The target was a response regulatory domain-containing protein.

Target sequence: MKAKILIIDDSADFRAQVKEYFKMHDLDVETFEAGTAEMGVAKASCVRPDIVLMDIHLPHGNGLEATKYIKEENPDCDVIVLTMLDVEVFRQAAQNAAVTDFIGKSEIYERLLPSVERCLRTVKNKK

Starting nanobody sequence: QVQLAESGGGLVQAGGSLRLSCAASGRLSDDWLLGWFRQAPGKERDFVAGIVLRDGETYYADSVKGRFTITRDNYKNTLYLQMDSLKPEDTAVYYCKGIDAGRFRERLERVWGQGTLVTVSS

All structures and outcomes below were computed from a structural model, and although plausible, none has been checked by experiment.

The first mutant, Leu33Glu/Leu108Ile, was strongly disfavored by the calculation relative to the starting nanobody, which served as the template (the best design so far). Binder Leu33, in CDR1, had rested against target Met39, Ala42 and Lys43, while Leu108 in CDR3 only grazed target Val41. The mutant could not be placed reliably on the target. Burying a carboxylate against methionine and alanine may have been costly, even with a lysine nearby.

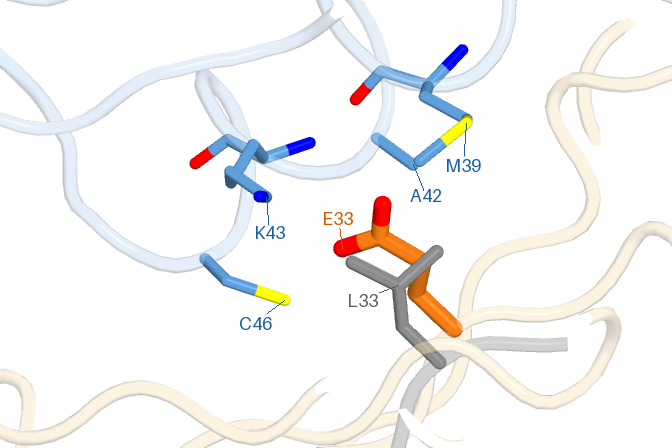
Leu33Glu beside target Met39, Ala42, Lys43 and Cys46, with the old side chain in gray, the new one in orange and target residues in blue. Here and below, any dashes link polar atoms that lie close in one sampled model; the text goes by what most predictions agree on, which may be fewer bonds.

Asp100Asn/Phe104Tyr was strongly favored and became the template. In the binder's CDR3, position 100 made no lasting target contact before or after. Phe104 had lain against target Ala37, Glu38, Val41 and Ala66; tyrosine exchanged Ala66 for Tyr69, and neighboring binder Arg105 also gained contact with Tyr69. Tyrosine keeps the aromatic ring and adds a polar tip, which plausibly suited this partly polar patch, although neither replacement was tested alone.

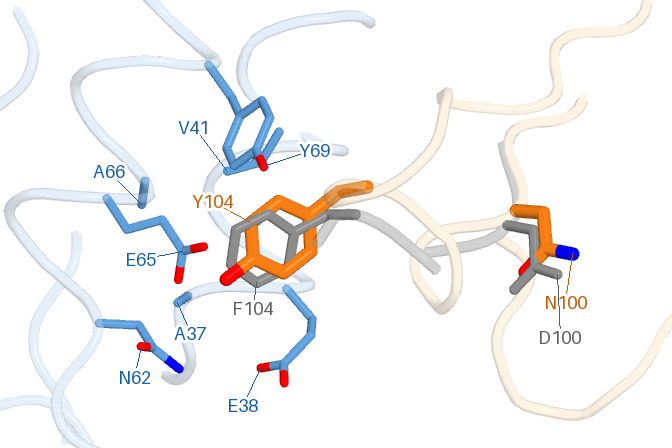
Phe104Tyr and Asp100Asn, with target residues including Ala37, Glu38, Val41, Ala66 and Tyr69.

Tyr59Arg/Arg105Leu was predicted to be very harmful. Binder Tyr59, in CDR2, had leaned on target Phe32 and Lys43. Binder Arg105 had lain along target Glu65 and Tyr69, with a salt bridge to the former and a backbone hydrogen bond to the latter. No dependable complex emerged, perhaps because leucine cannot pair with glutamate and the new arginine brought positive charge toward Lys43.

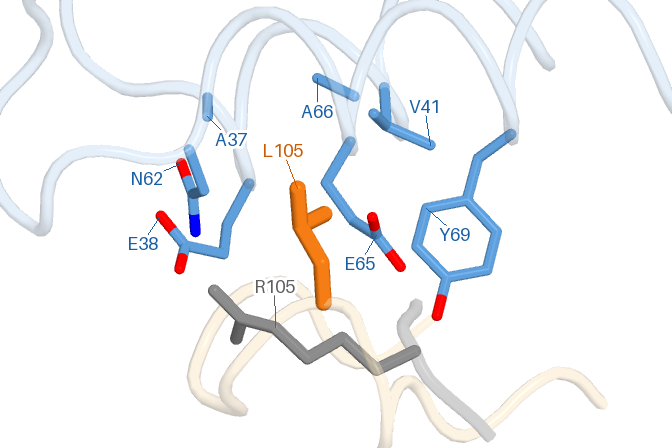
Arg105Leu, with target residues including Glu38, Glu65 and Tyr69.

The calculation strongly disfavored Ile99Leu/Arg105Ile. Leucine at binder position 99 preserved the contacts with target Ala42 and Cys46. Isoleucine at 105, however, lost target Glu65 and only brushed Tyr69. Losing arginine's reach and charge seemed the likelier cause, though the altered shape at 99 could also have mattered.

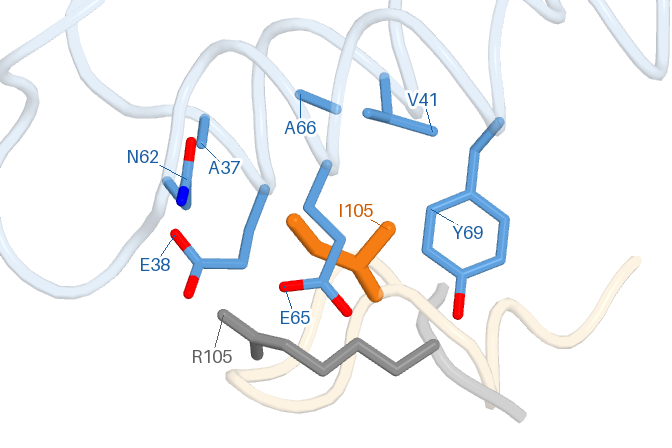
Arg105Ile, with target residues including Val41, Glu65 and Tyr69.

Ile99Lys/Arg105Ile was also strongly disfavored. This time the model found no trustworthy arrangement of the two proteins. Besides removing the arginine that paired with target Glu65, the mutant put a charge where binder Ile99 had met the nonpolar target residues Ala42 and Cys46, probably a further penalty.

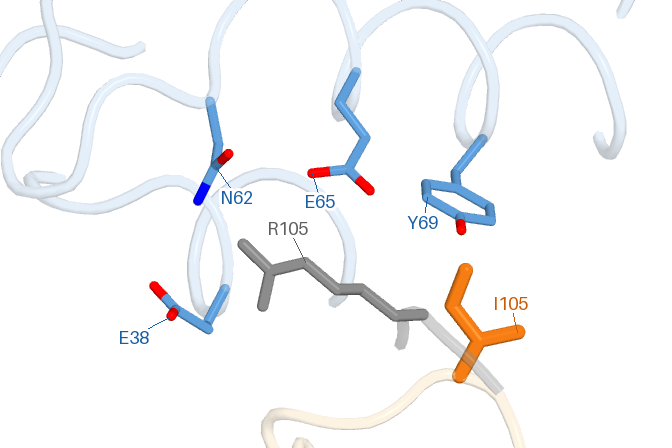
Arg105Ile, with the mutant superimposed on the earlier design's pose beside target Glu38, Asn62, Glu65 and Tyr69.

For Val52Tyr/Tyr104Asn, the predicted harm was large. Binder Val52, in CDR2, had touched target Met39, and binder Tyr104 had covered target Ala37, Glu38, Val41 and Tyr69. The mutant's position was too uncertain to assign contacts. Tyrosine may have crowded the space at 52, while asparagine was probably too small to stand in for the ring at 104.

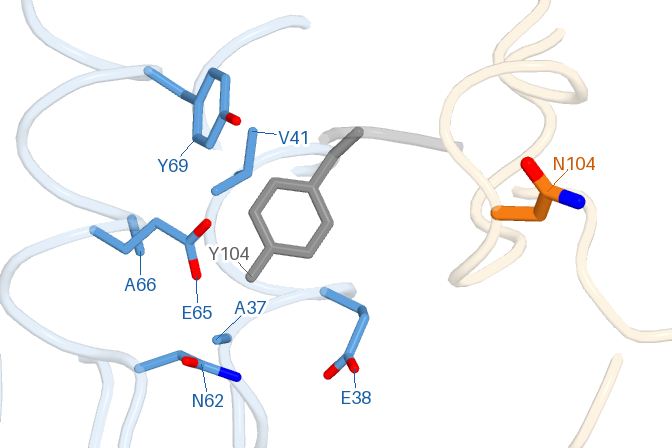
Tyr104Asn, with the mutant overlaid on the earlier design's pose near target Ala37, Glu38, Val41 and Tyr69.

Leu28Ile/Arg110Lys was predicted to be harmless but offered no gain, so the template stayed unchanged. Binder position 28 had no persistent target partner in either form. At 110, lysine kept arginine's salt bridge to target Glu73 but lacked its hydrogen bond to Ser45, suggesting that the charge mattered more than that bond.

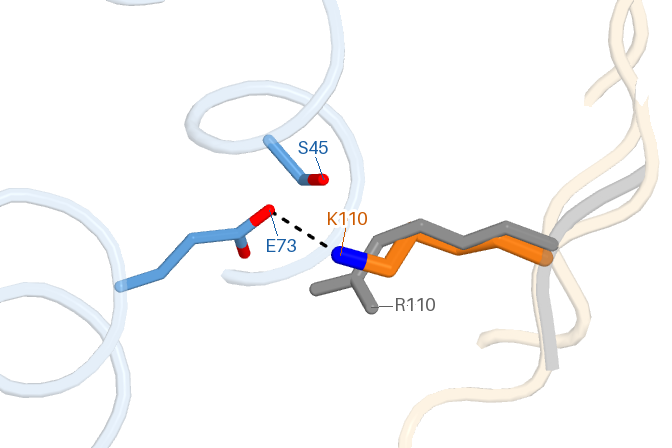
Arg110Lys beside target Ser45 and Glu73.

Val52Asp/Arg105Pro was heavily disfavored by the calculation. It yielded no credible docking geometry. Aspartate introduced a charge where binder Val52 had met the hydrophobic target Met39. Proline could not reproduce arginine's salt bridge to target Glu65, and its constrained backbone may have reshaped CDR3. Either replacement could have been enough.

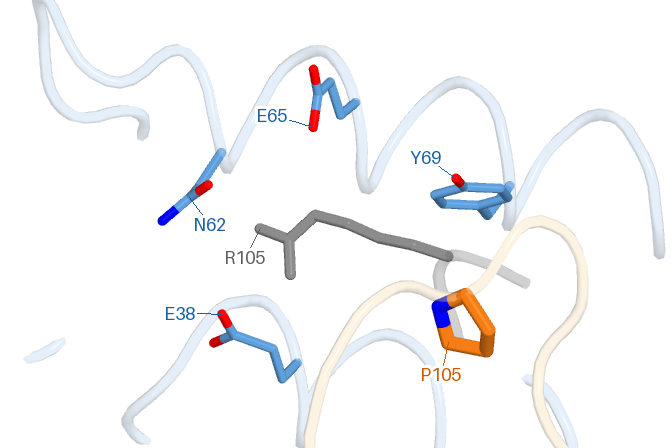
Arg105Pro, with target Glu38, Asn62, Glu65 and Tyr69.

Ile99Val/Leu108Ile was predicted to be very harmful. The shorter binder Val99 kept target Ala42 but traded Cys46 for Ser45, and binder Ile108 settled against target Val41, which leucine had only skimmed. Binder Lys97 gained a hydrogen bond to the backbone of target Ser45, and binder Arg110 added close contact with target Glu73. These contacts did not readily explain so large a setback.

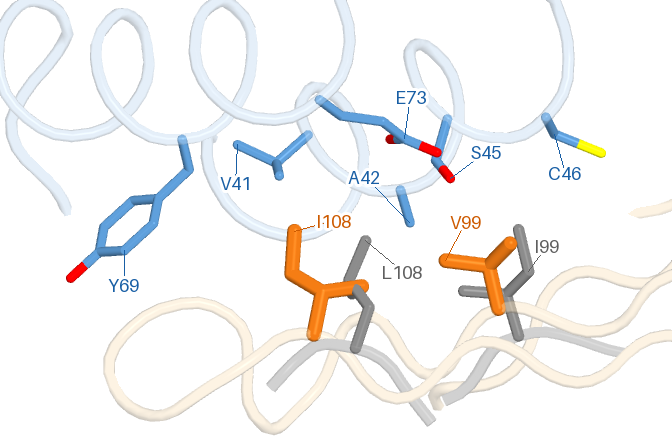
Ile99Val and Leu108Ile, with target residues including Val41, Ala42, Ser45 and Cys46.

The calculation favored Arg107Gly/Arg110Lys, and both replacements joined Asp100Asn/Phe104Tyr in the template. Binder position 107 had no regular target contact with either residue, and Lys110 retained both the hydrogen bond to target Ser45 and the salt bridge to Glu73. Binder Leu108 now nestled against target Val41 and Ala42, while binder Arg105 lost its backbone hydrogen bond to target Tyr69. Since Arg110Lys had earlier appeared in a neutral mutant, glycine's flexibility may have let the loop settle, but its effect was not isolated.

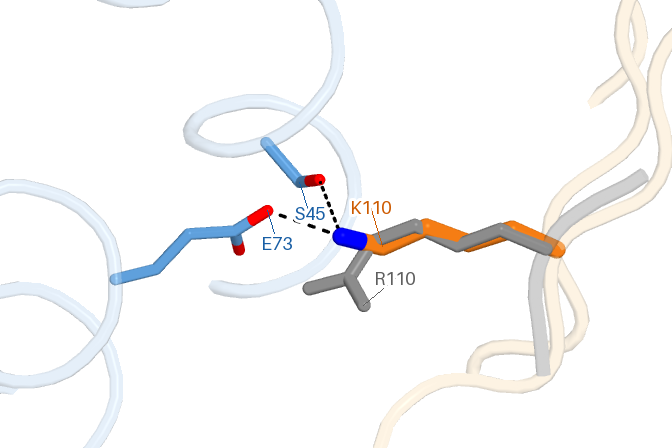
Arg110Lys, with target Ser45 and Glu73.

Against this template, Leu33Val/Tyr104Asn was strongly disfavored. Binder Val33 still reached target Met39 but no longer Ala42 or Lys43, and Asn104 held none of the tyrosine's contacts. Binder Arg105 also lost target Glu65, and binder Lys110 its hydrogen bond to target Ser45. Shrinking these side chains appeared to loosen the interface beyond the replaced positions.

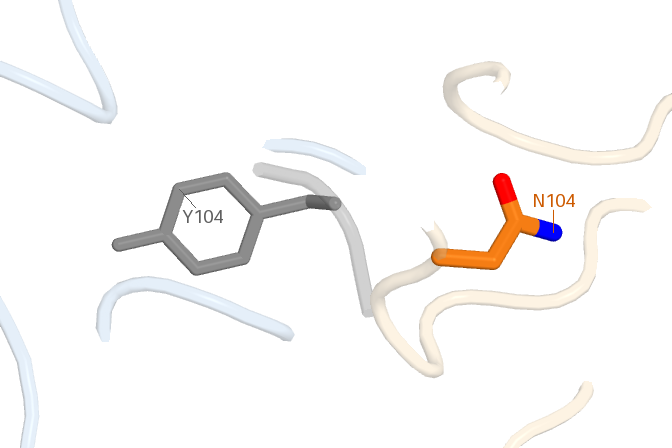
Tyr104Asn, with the old binder superimposed on the new pose and no target residue near enough to draw.

Ala101Pro/Tyr104Ser was likewise predicted to do great harm. Proline at binder position 101 kept target Glu38 but exchanged Met39 for Ala42. Ser104 made only glancing contact with target Tyr69, and binder Arg105 lost both Glu65 and Tyr69. As in the preceding mutant, the ring at 104 may have been needed to hold the adjacent arginine in place.

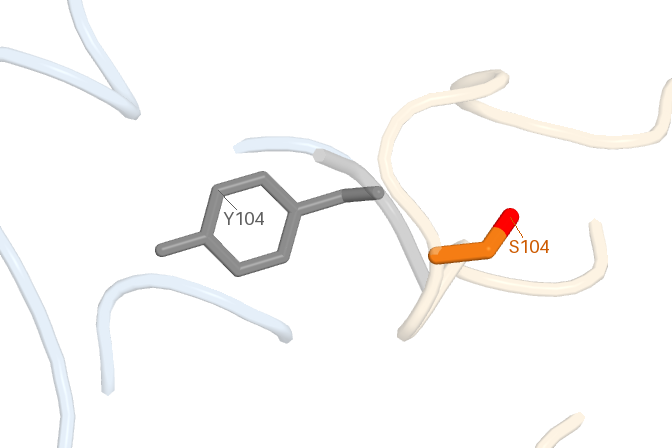
Tyr104Ser, with the old binder overlaid on the new pose and no target residue within drawing distance.

The calculation strongly disfavored Leu33Ile/Ala101Glu. Binder Ile33 kept leucine's partners and added target Cys46, while binder Glu101 remained against target Glu38 and Met39. Lost contacts therefore offered no explanation. A reasonable inference was that the new glutamate sat badly beside the like charge of Glu38, although isoleucine's different branching may have contributed.

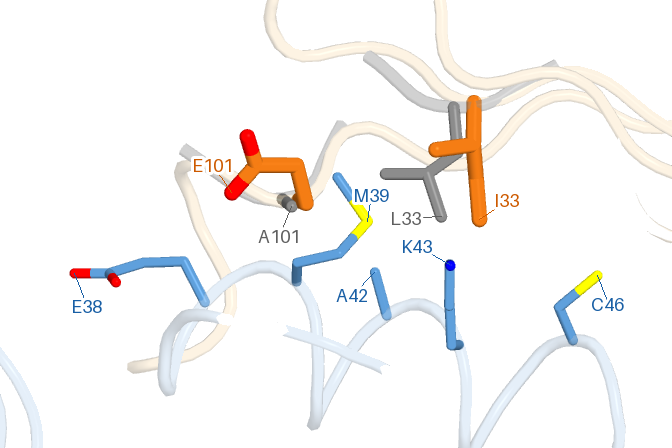
Leu33Ile and Ala101Glu, with target Glu38, Met39, Ala42, Lys43 and Cys46.

Glu57Leu/Tyr59Val was predicted to be highly harmful. Both CDR2 positions let go of target Lys43: leucine could not form glutamate's salt bridge, and valine reached only target Phe32. Binder Leu33 also shifted from target Met39 to Cys46, and binder Asp46 lost its salt bridge to target Lys4. Lys43 seemed best served by an acid for its charge and a broad ring for its hydrocarbon stem.

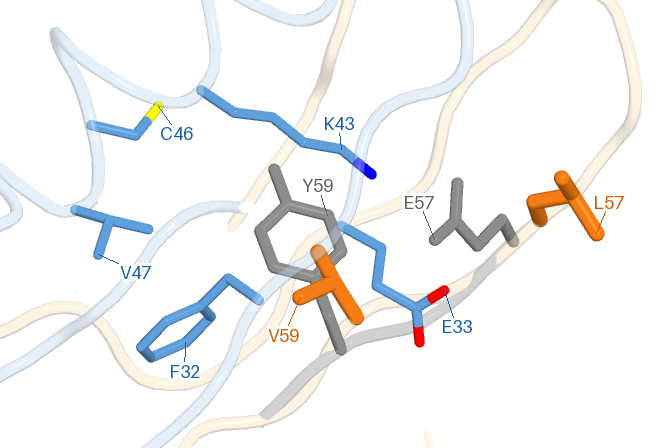
Tyr59Val and Glu57Leu, with target residues including Phe32, Lys43 and Val47.

Arg105Asn/Lys110Ser was disfavored by the calculation. The salt bridges to target Glu65 and Glu73 disappeared, and binder Leu108 lost target Ala42. Binder Asn105 nevertheless stayed against target Tyr69 and formed a backbone hydrogen bond with it. That may explain why the penalty was smaller than in the other mutants at 105, though their accompanying replacements differed.

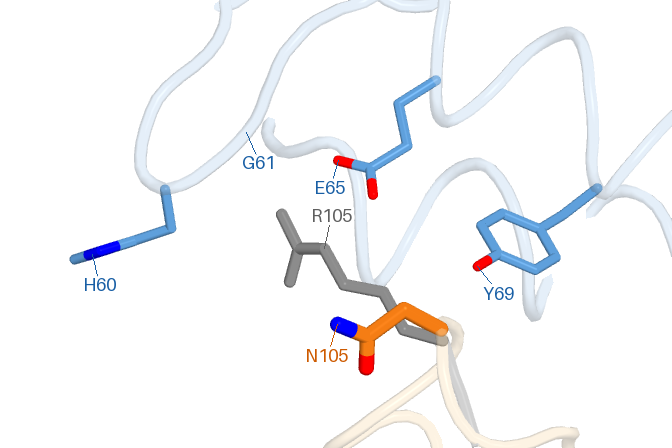
Arg105Asn, with target His60, Gly61, Glu65 and Tyr69.

Glu57Gln/Lys97Arg was predicted to be harmful. Binder Gln57 made a hydrogen bond to target Lys43 in place of the salt bridge, and binder Val52 lost target Met39. Position 97 only brushed target Ser45 with either side chain. Because glutamine is nearly the same shape as glutamate, the missing charge was a likely cause.

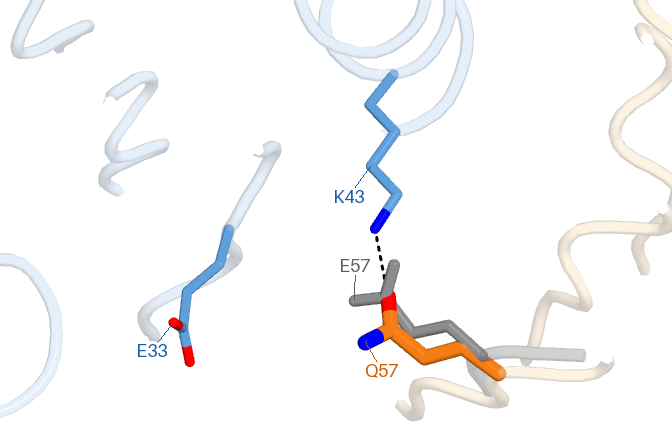
Glu57Gln beside target Glu33 and Lys43.

Tyr104Thr/Lys110Tyr was strongly disfavored. The model could not settle on a bound arrangement. Threonine presumably could not span the target surface from Ala37 to Tyr69 as the ring had, and tyrosine at binder position 110 had no positive charge to offer target Glu73.

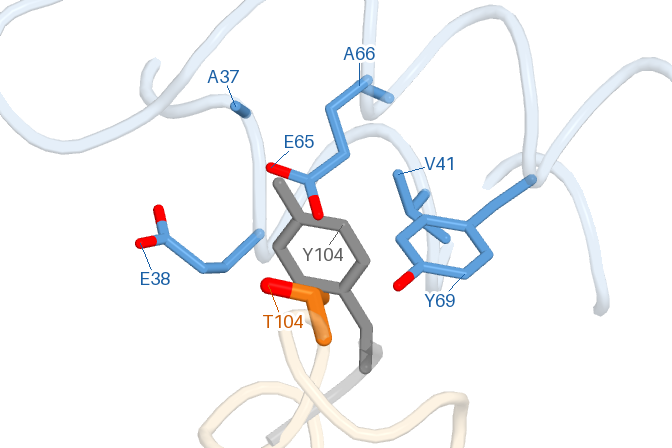
Tyr104Thr, with target residues including Ala37, Glu38, Val41 and Tyr69.

The calculation disfavored Leu33Ile/Val52His. Binder Ile33 still met target Met39, Ala42 and Lys43, and binder His52 still met Met39. The only loss was between binder Ala101 and target Glu38, so the contacts left this result largely unexplained.

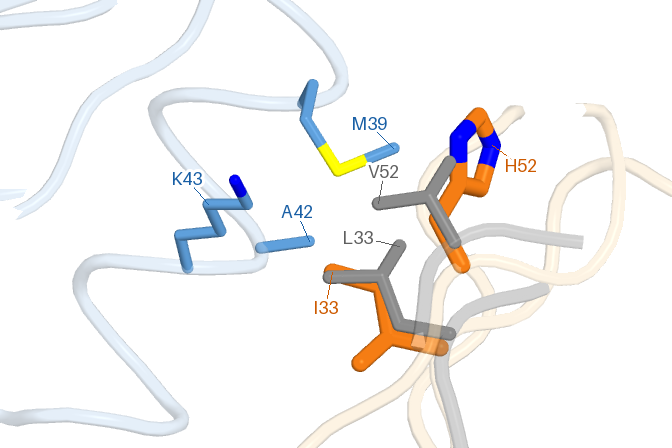
Leu33Ile and Val52His, with target Met39, Ala42 and Lys43.

The best design overall carried Asp100Asn/Phe104Tyr/Arg107Gly/Arg110Lys, all in CDR3. It was strongly favored over the starting nanobody, and its interface was predicted with confidence.

Final sequence: QVQLAESGGGLVQAGGSLRLSCAASGRLSDDWLLGWFRQAPGKERDFVAGIVLRDGETYYADSVKGRFTITRDNYKNTLYLQMDSLKPEDTAVYYCKGINAGRYREGLEKVWGQGTLVTVSS

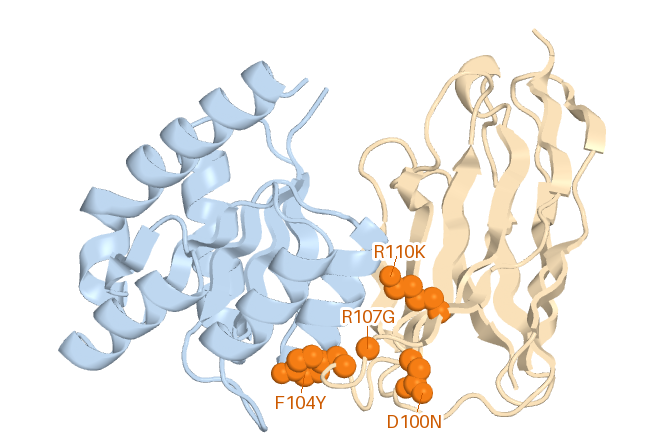
The whole final complex, with the target in pale blue, the binder in pale orange and the side chains that differ from the start as orange spheres.

Taken together, the predictions favored a binder that covered the target's nonpolar helical surface and matched the charges around it, although paired replacements made each single-position preference an inference. In CDR3, they favored an aromatic ring at 104, with tyrosine in the best design, over target Ala37, Glu38, Val41 and Tyr69. They also favored arginine at 105 for target Glu65, a positive side chain at 110 for target Glu73, and possibly a flexible glycine at 107. In CDR2, the preference was for an acid at 57 and an aromatic residue at 59, both engaging target Lys43.

Binder Leu33, Val52, Ile99, Ala101 and Leu108 supplied the hydrophobic cover for target Met39, Val41, Ala42 and Cys46. The binder's framework added nonpolar contacts through Phe37 and Phe47, and salt bridges from Asp46 and Asp62 to target Lys4 and Lys2, respectively, but these positions were never varied. The predictions argued against charges at binder positions 33, 52, 99 and 101, small polar residues at 104, and neutral residues at 57, 105 and 110. Even mutants with conservative exchanges among leucine, isoleucine and valine at 33, 99 or 108 were disfavored, suggesting that this surface called for a particular shape as well as hydrophobicity.